Interviewer: The target is a zinc-binding protein from a Candidatus Bathyarchaeota archaeon: MSEERKVAVVACGGMDKALGSVARACAFKVVEKLKPESSVLVCIPPLVIGAKPHSEWVKKYSIITIDGCSERCATKIVAKNGGKIRGRVFIPQSAQKYGLKPKTSTDIGLEGEELAEKIAHETALLVDKILRK

The starting design is a 66-residue minibinder: SREKEIEKLFLSFKNEMKDYIRYYVKRGIEDKDEIKKEFKEAFKIEFKKQFPDASDKELEKYLKGF

Folding the sequences together gives this model.
């Protein structure tokens, strides 16, 4: 039984940006609803200060980064902490692809929720691909 | 305005913290007080970065709201 095979999901910490809020919403949909048995959530604020279990998980698991802006903070932070990035999700590209526009950083609205849901399903497939499901 | 920008940053941190509390506490990974401490520390760092001329009194006001 290999219940330790998981993917760590790390979302962009663009706290004051609507697309960063979409990235976080996407991450929660993946780890709470779509892939609760095969994914874990790594939180950037605790990771930056080296808090467990986030720092340990970044080194242990294959990682999907979900970035809400061109700074790609989740990707940069994971790389700096020696993480193995197996997937990169870029919310602005998906927003353009689907033509969905989130409302605000504190209330992403119906279009923002739809965008998060669509990207979460794509991300869940990537989790399975990384784990060869 | 600057004050509105600070409030947006604060609310974003609080909203994110609520979601992480839900996830980690439910799973027994971290307790609520530890998550609050981590988010307050991260907020302090980001606040000083974005608003370097803001007073410590202003920062402490927002930290109490976590």
């Amino acid at each position: 039984m290999s219940e330790e095979r998981k993917v760590a999901v790390v979302a962009c910490g663009g706290m004051d940006k609507a697309l960063g809020s979409v990235a976080r919403a996407c991450a929660f949909k993946v780890v709470e609803k779509l892939k609760p048995e095969s994914s874990v959530l790594v939180c950037i604020p605790p990771l930056v200060i080296g808090a467990k279990p986030h720092s340990e998980w970044v080194k242990k698991y294959s990682i999907i980064t979900i970035d809400g802006c061109s700074e790609r903070c989740a990707t940069k932070i994971v790389a700096k902490n020696g993480g193995k990035i197996r997937g990169r999700v870029f919310i602005p590209q998906s927003a353009q692809k689907y033509g969905l526009k989130p409302k605000t950083s504190t209330d992403i609205g119906l279009e923002g929720e739809e965008l998060a849901e669509k990207i979460a399903h794509e991300t869940a497939l990537l989790v399975d691909k990384i784990l060869r499901k | 305005s600057r004050e509105k920008e600070i409030e947006k940053l604060f609310l974003s941190f609080k909203n994110e913290m609520k979601d992480y509390i839900r996830y980690y506490v439910k799973r027994g990974i971290e307790d609520k007080d530890e998550i609050k401490k981590e988010f307050k520390e991260a907020f302090k760092i980001e606040f000083k970065k974005q608003f370097p001329d803001a007073s410590d009194k202003e920062l402490e006001k927002y930290l109490k709201g976590f």

How does it sit?

Designer: Its first helix runs along target Met15, Arg24, Phe28 and Glu32, and binder Tyr23 and Tyr24 hydrogen-bond to the backbone of target Leu41, in a strand. A binder loop meets target Pro53 and Trp57, while the second helix covers target Pro45 and Ile49. All structures and effects here are computed predictions, assessed at the interface rather than measured. This design is our first reference.

Interviewer: What does D19E/Y23D/R27K do to the binder?

Designer: Predicted binding is far weaker, with no reliable placement. In the reference, Tyr23 lies against target Phe28, Val31, Glu32 and Leu41. Aspartate would put a short, charged group on that largely nonpolar patch, beside another acid. That may explain the loss, but the other substitutions could contribute.

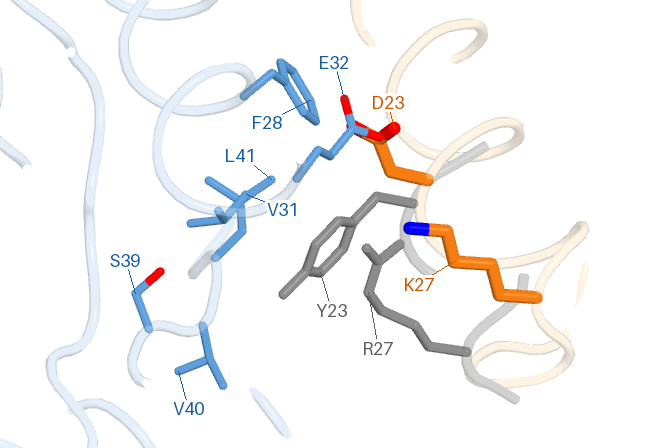
Y23D and R27K overlaid on the earlier pose near target Phe28, Val31, Glu32 and Leu41, with old side chains gray, new ones orange and target residues blue. Here and below, any dashes link polar atoms that lie close in one sampled model; only those that persist from model to model count as bonds in the text.

Interviewer: And F39M?

Designer: It comes out ahead in the prediction and becomes the reference. In the second helix, phenylalanine touched target Cys43 and Pro45. Methionine keeps only Pro45, which binder Tyr20 now also reaches. A flexible side chain may let its neighbours settle better.

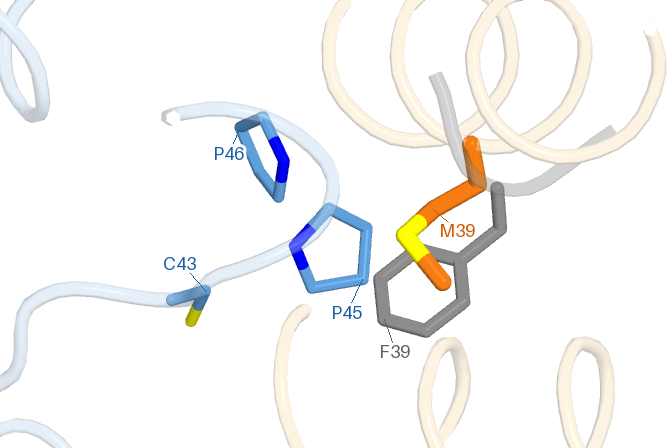
F39M beside target Cys43, Pro45 and Pro46.

Interviewer: What about K8R/E38Q/I45H?

Designer: Predicted binding is stronger, and all three carry forward. Gln38 keeps target Ala51 but gives up Pro46 and Ile49, Arg8 only grazes target Asp16, and His45 hardly reaches the target. Binder Tyr24 gains packing against target Trp57, but the contacts don't clearly explain the improvement.

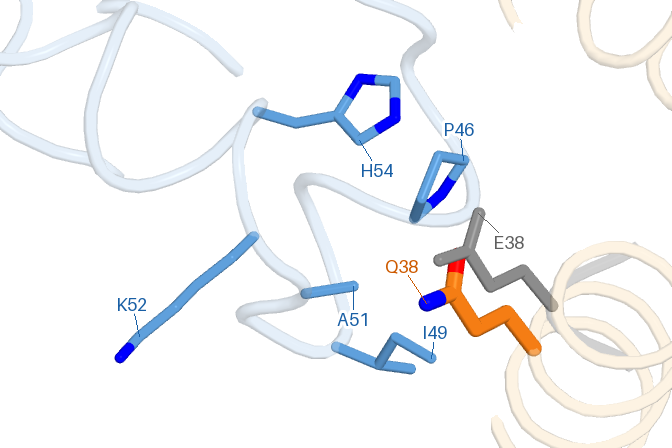
E38Q near target Pro46, Ile49 and Ala51.

Interviewer: How does E41K/A42I fare?

Designer: It is predicted to impair binding. Lys41 loses the glutamate's contact with target Ile49, while Ile42 still meets target Pro45. The binder shifts, and its Tyr24 loses a hydrogen bond to target His54 and packing against Trp57. The bulkier isoleucine may act as a wedge, though the charge reversal could also matter.

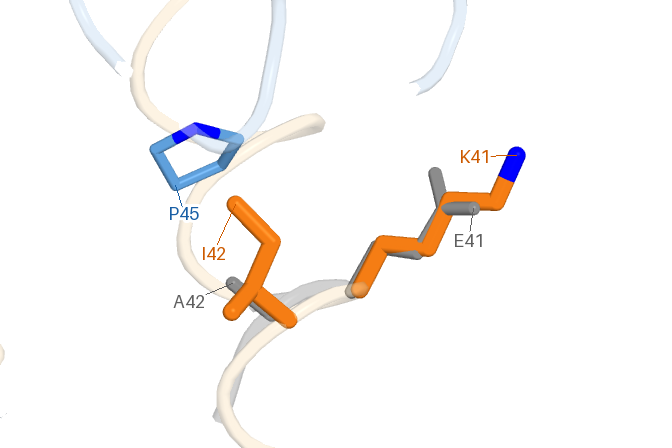
A42I and E41K near target Pro45, with the old binder overlaid on the new pose.

Interviewer: And S12I/Y24L?

Designer: This mutant falls behind in the prediction. Ile12 still touches target Met15 but lacks serine's hydrogen bond to its backbone. Leu24 loses tyrosine's hydrogen bonds to target Leu41 and His54, and only brushes Trp57. Nonpolar bulk alone seems a poor substitute at one or both positions.

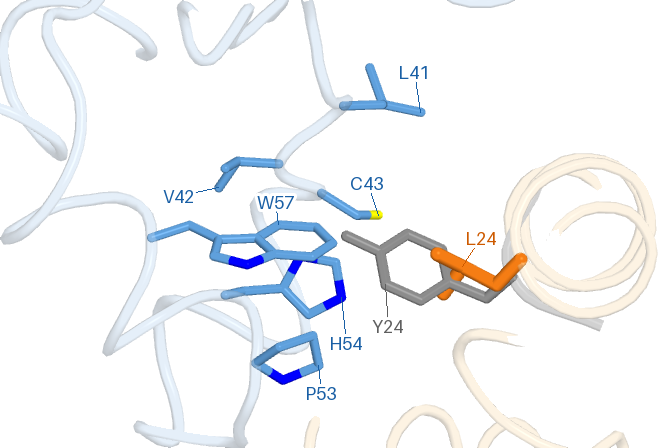
Y24L among target Leu41, His54 and Trp57.

Interviewer: What happens with D19S/Y23F/R27K?

Designer: Predicted binding is much weaker, and no dependable pose emerges. Serine cannot keep Asp19's salt bridge to target Arg24. Phenylalanine retains the ring that lay against target Phe28 and Val31, but has no hydroxyl. Either loss could matter, as could replacing Arg27, although it hardly contacted the target.

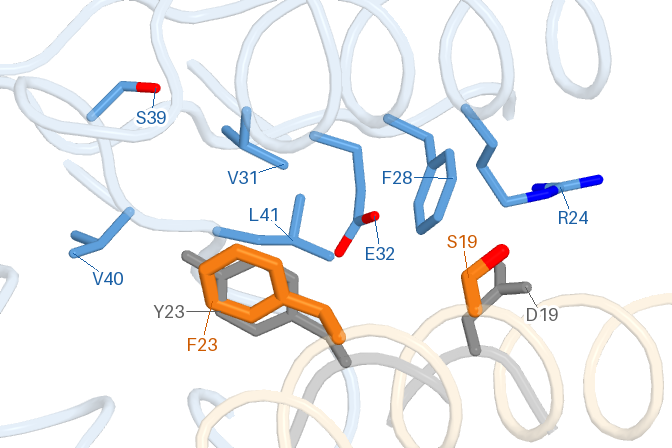
Y23F and D19S near target Arg24, Phe28, Val31 and Leu41.

Interviewer: And R22Y/Y24R/E41N?

Designer: It comes out far behind in the prediction, its placement uncertain. In the reference, Arg22 pairs with target Glu32, Tyr24 sits against target His54 and Trp57, and Glu41 touches target Ile49. Losing a salt bridge and an aromatic anchor together is plausibly too much.

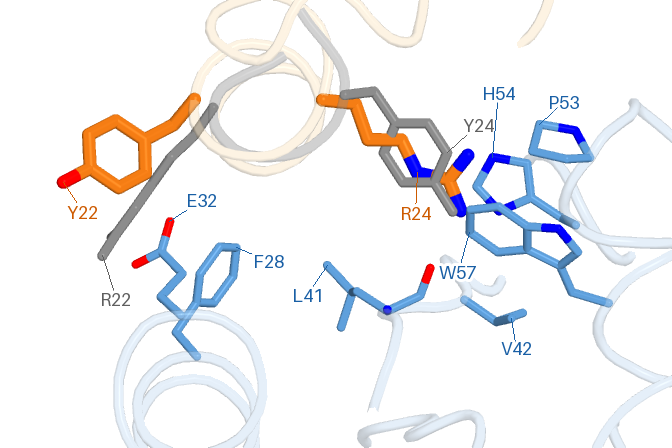
Y24R and R22Y overlaid on the earlier pose, near target Glu32, His54 and Trp57.

Interviewer: What does S12E/R22K/Q38E do?

Designer: It is predicted to impair binding severely, leaving no trustworthy pose. Glu12 would bring a charge to where serine bonded the backbone of target Met15, and lysine may pair with target Glu32 less well than arginine. Earlier references docked with Glu38, so it seems an unlikely sole cause.

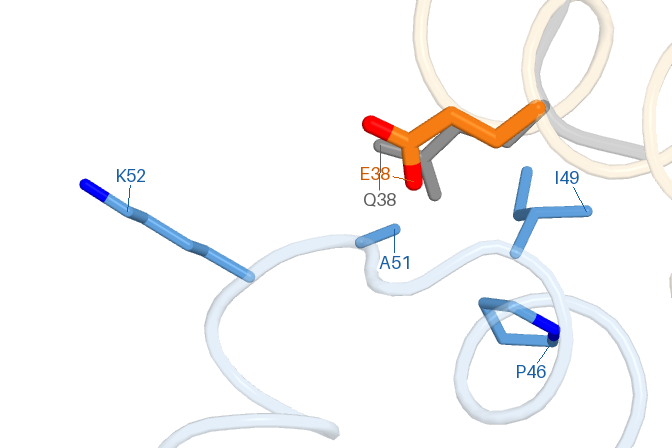
Q38E overlaid on the earlier pose, near target Pro46, Ile49, Ala51 and Lys52.

Interviewer: How about S12H/E30L?

Designer: Predicted binding is stronger, making this the reference. His12 trades serine's hydrogen bond for packing across target Gly13 as well as Met15. In the binder's loop, Glu30 only skimmed target Lys52, whereas Leu30 rests on Pro53, a suitable nonpolar partner. Binder Arg8 also gains a salt bridge to target Asp16, and His45 reaches target Ile49. Neither substitution can take the credit alone.

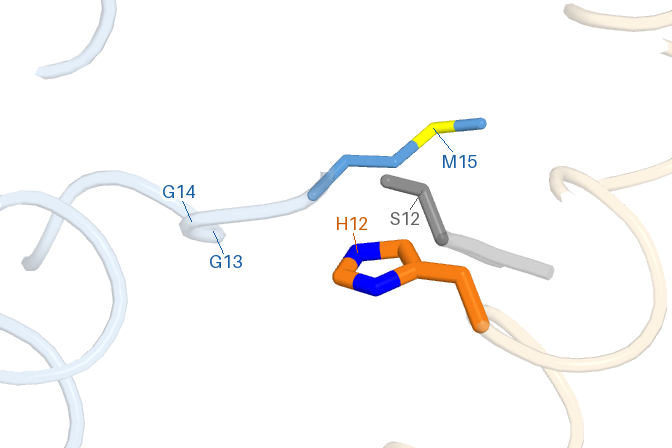
S12H beside target Gly13, Gly14 and Met15.

Interviewer: And L9Y?

Designer: Predicted binding is weaker. Both side chains reach from the first helix to target Met15, so the contacts don't explain it. Perhaps the smaller leucine fits better.

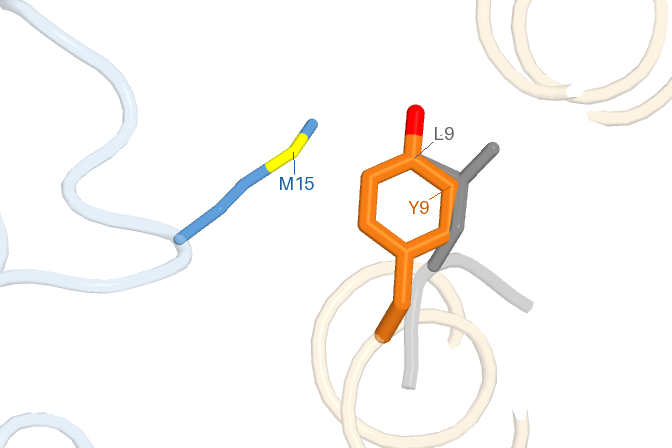
L9Y beside target Met15.

Interviewer: What about E5Q/E16K/R27Y?

Designer: The prediction puts it far behind, without a settled pose. Glu16 formed a salt bridge with target Arg24, which lysine would be expected to repel. Binder Glu5 made no lasting contact and Arg27 little, though a bulky tyrosine near target Val31 and Glu32 might also interfere.

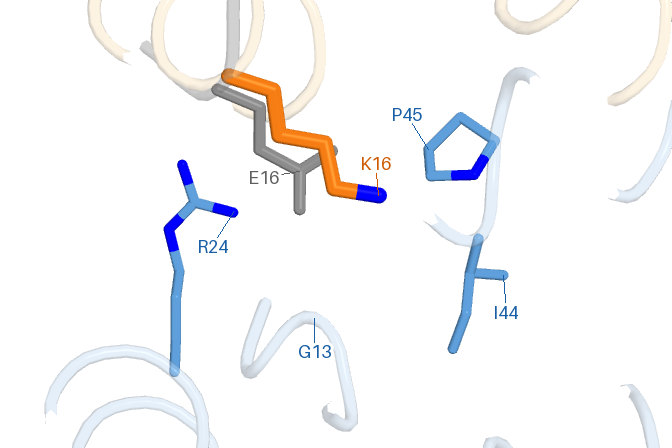
E16K overlaid on the earlier pose, near target Gly13, Arg24 and Pro45.

Interviewer: And L30F/A42N/H45L?

Designer: Predicted binding is far weaker, and the binder cannot be placed reliably. Ala42 sat against target Pro45 and Ile49, where a larger, polar asparagine probably fits poorly. The other substitutions alter the side chains meeting target Pro53 and Ile49, so the cause stays open.

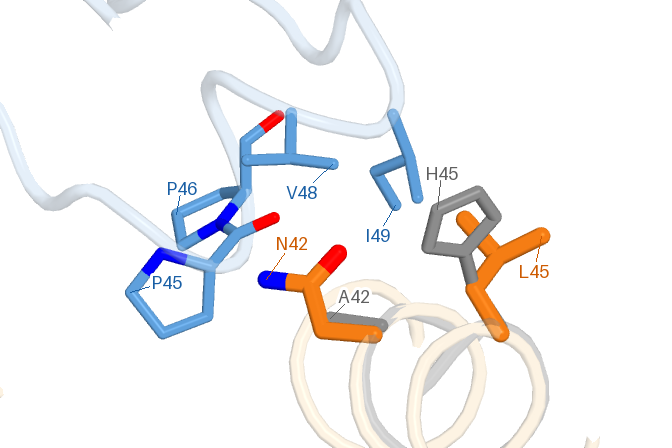
A42N and H45L overlaid on the earlier pose, near target Pro45, Val48 and Ile49.

Interviewer: What comes of E41D/Q50R?

Designer: Predicted binding is about the same, so the reference stays. The shorter Asp41 nearly loses target Ile49, Arg50 just grazes target Met15, and binder Gln38 gains a hydrogen bond to target His54. These small changes may offset each other.

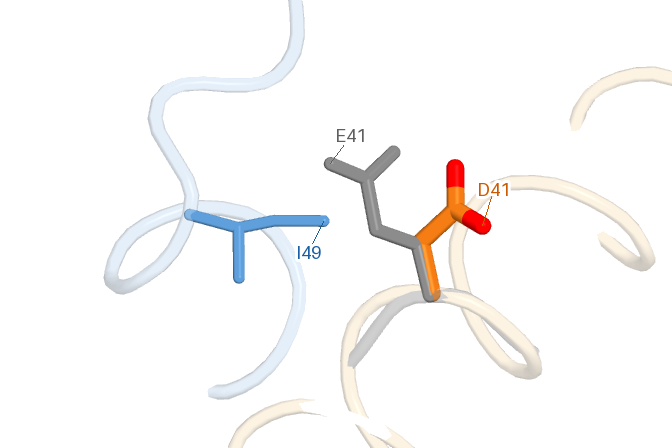
E41D beside target Ile49.

Interviewer: And D19N?

Designer: This substitution alone is predicted to impair binding greatly. Asparagine still lies against target Phe28 but loses both the salt bridge and the packing with Arg24. Since the two side chains are similar in size, the negative charge is probably what counts. That could also bear on the earlier D19S mutant, though not on the D19E mutant, which kept the charge.

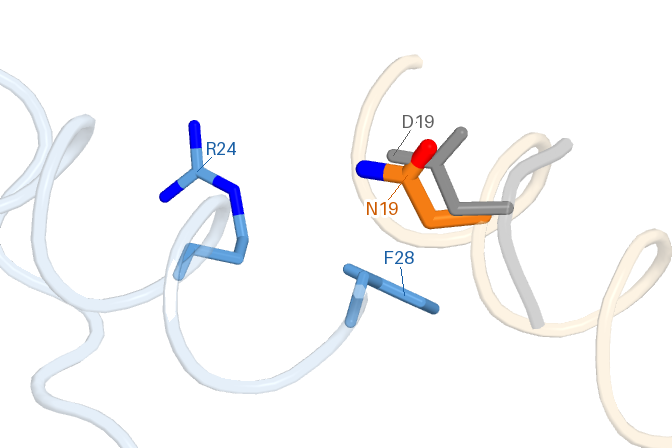
D19N beside target Arg24 and Phe28.

Interviewer: How does N15R/K18R fare?

Designer: It comes out roughly level in the prediction and isn't kept. In the first helix, position 15 only skirts target Arg24 before and after, with the arginine also brushing Thr106. Position 18 makes no lasting contact either way.

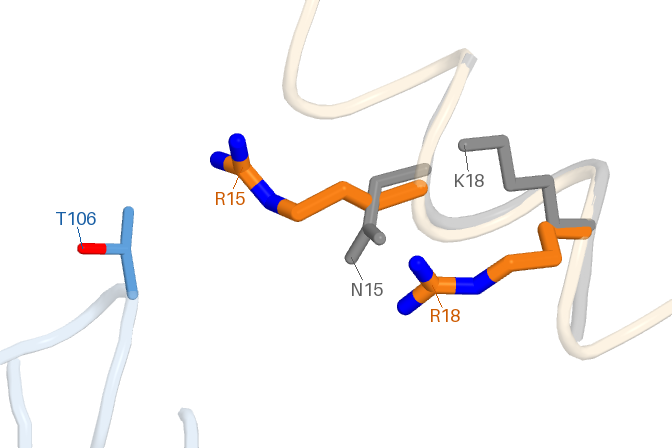
N15R and K18R with target Thr106.

Interviewer: And E16S?

Designer: Predicted binding is essentially unchanged, and the reference stands. Serine gives up the salt bridge and packing with target Arg24, so Glu16 appears dispensable in a way Asp19 is not. If E16K contributed to the earlier loss, the added positive charge is a likelier reason than the missing bridge.

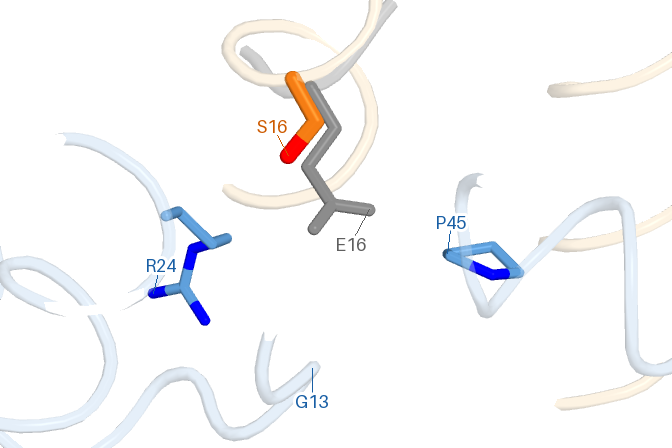
E16S near target Gly13, Arg24 and Pro45.

Interviewer: Which design is best overall?

Designer: The one carrying K8R/S12H/E30L/E38Q/F39M/I45H, with a confidently modelled interface and far stronger predicted binding than the start: SREKEIERLFLHFKNEMKDYIRYYVKRGILDKDEIKKQMKEAFKHEFKKQFPDASDKELEKYLKGF

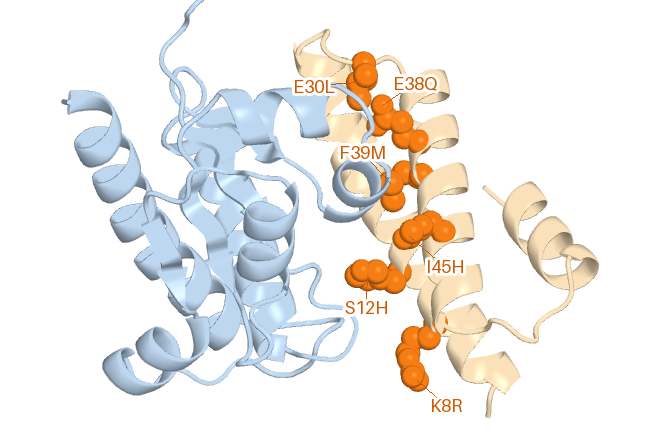
The final complex, with the target pale blue, the binder pale orange and side chains that differ from the start as orange spheres.

Interviewer: What does this target want from a binder?

Designer: Most clearly, the predictions favor aspartate at binder position 19, facing target Arg24, and leucine over tyrosine at position 9, against target Met15. Combined substitutions suggest keeping Arg22 opposite target Glu32, and Tyr23 and Tyr24, which pair aromatic packing with hydrogen bonds to the backbone of target Leu41.

Around that core, they favor methionine over phenylalanine at 39 and probably a small residue at 42, both on target Pro45. His12 against the target's Met15 loop and nonpolar Leu30 on target Pro53 are supported as a pair, and Arg8, Gln38 and His45 as a group. Binder positions 15, 16, 18, 41 and 50 tolerate some change. The predictions argue against neutralizing Asp19 and, less certainly, against replacing Tyr23 or Tyr24, enlarging Ala42 or putting a positive charge at 16.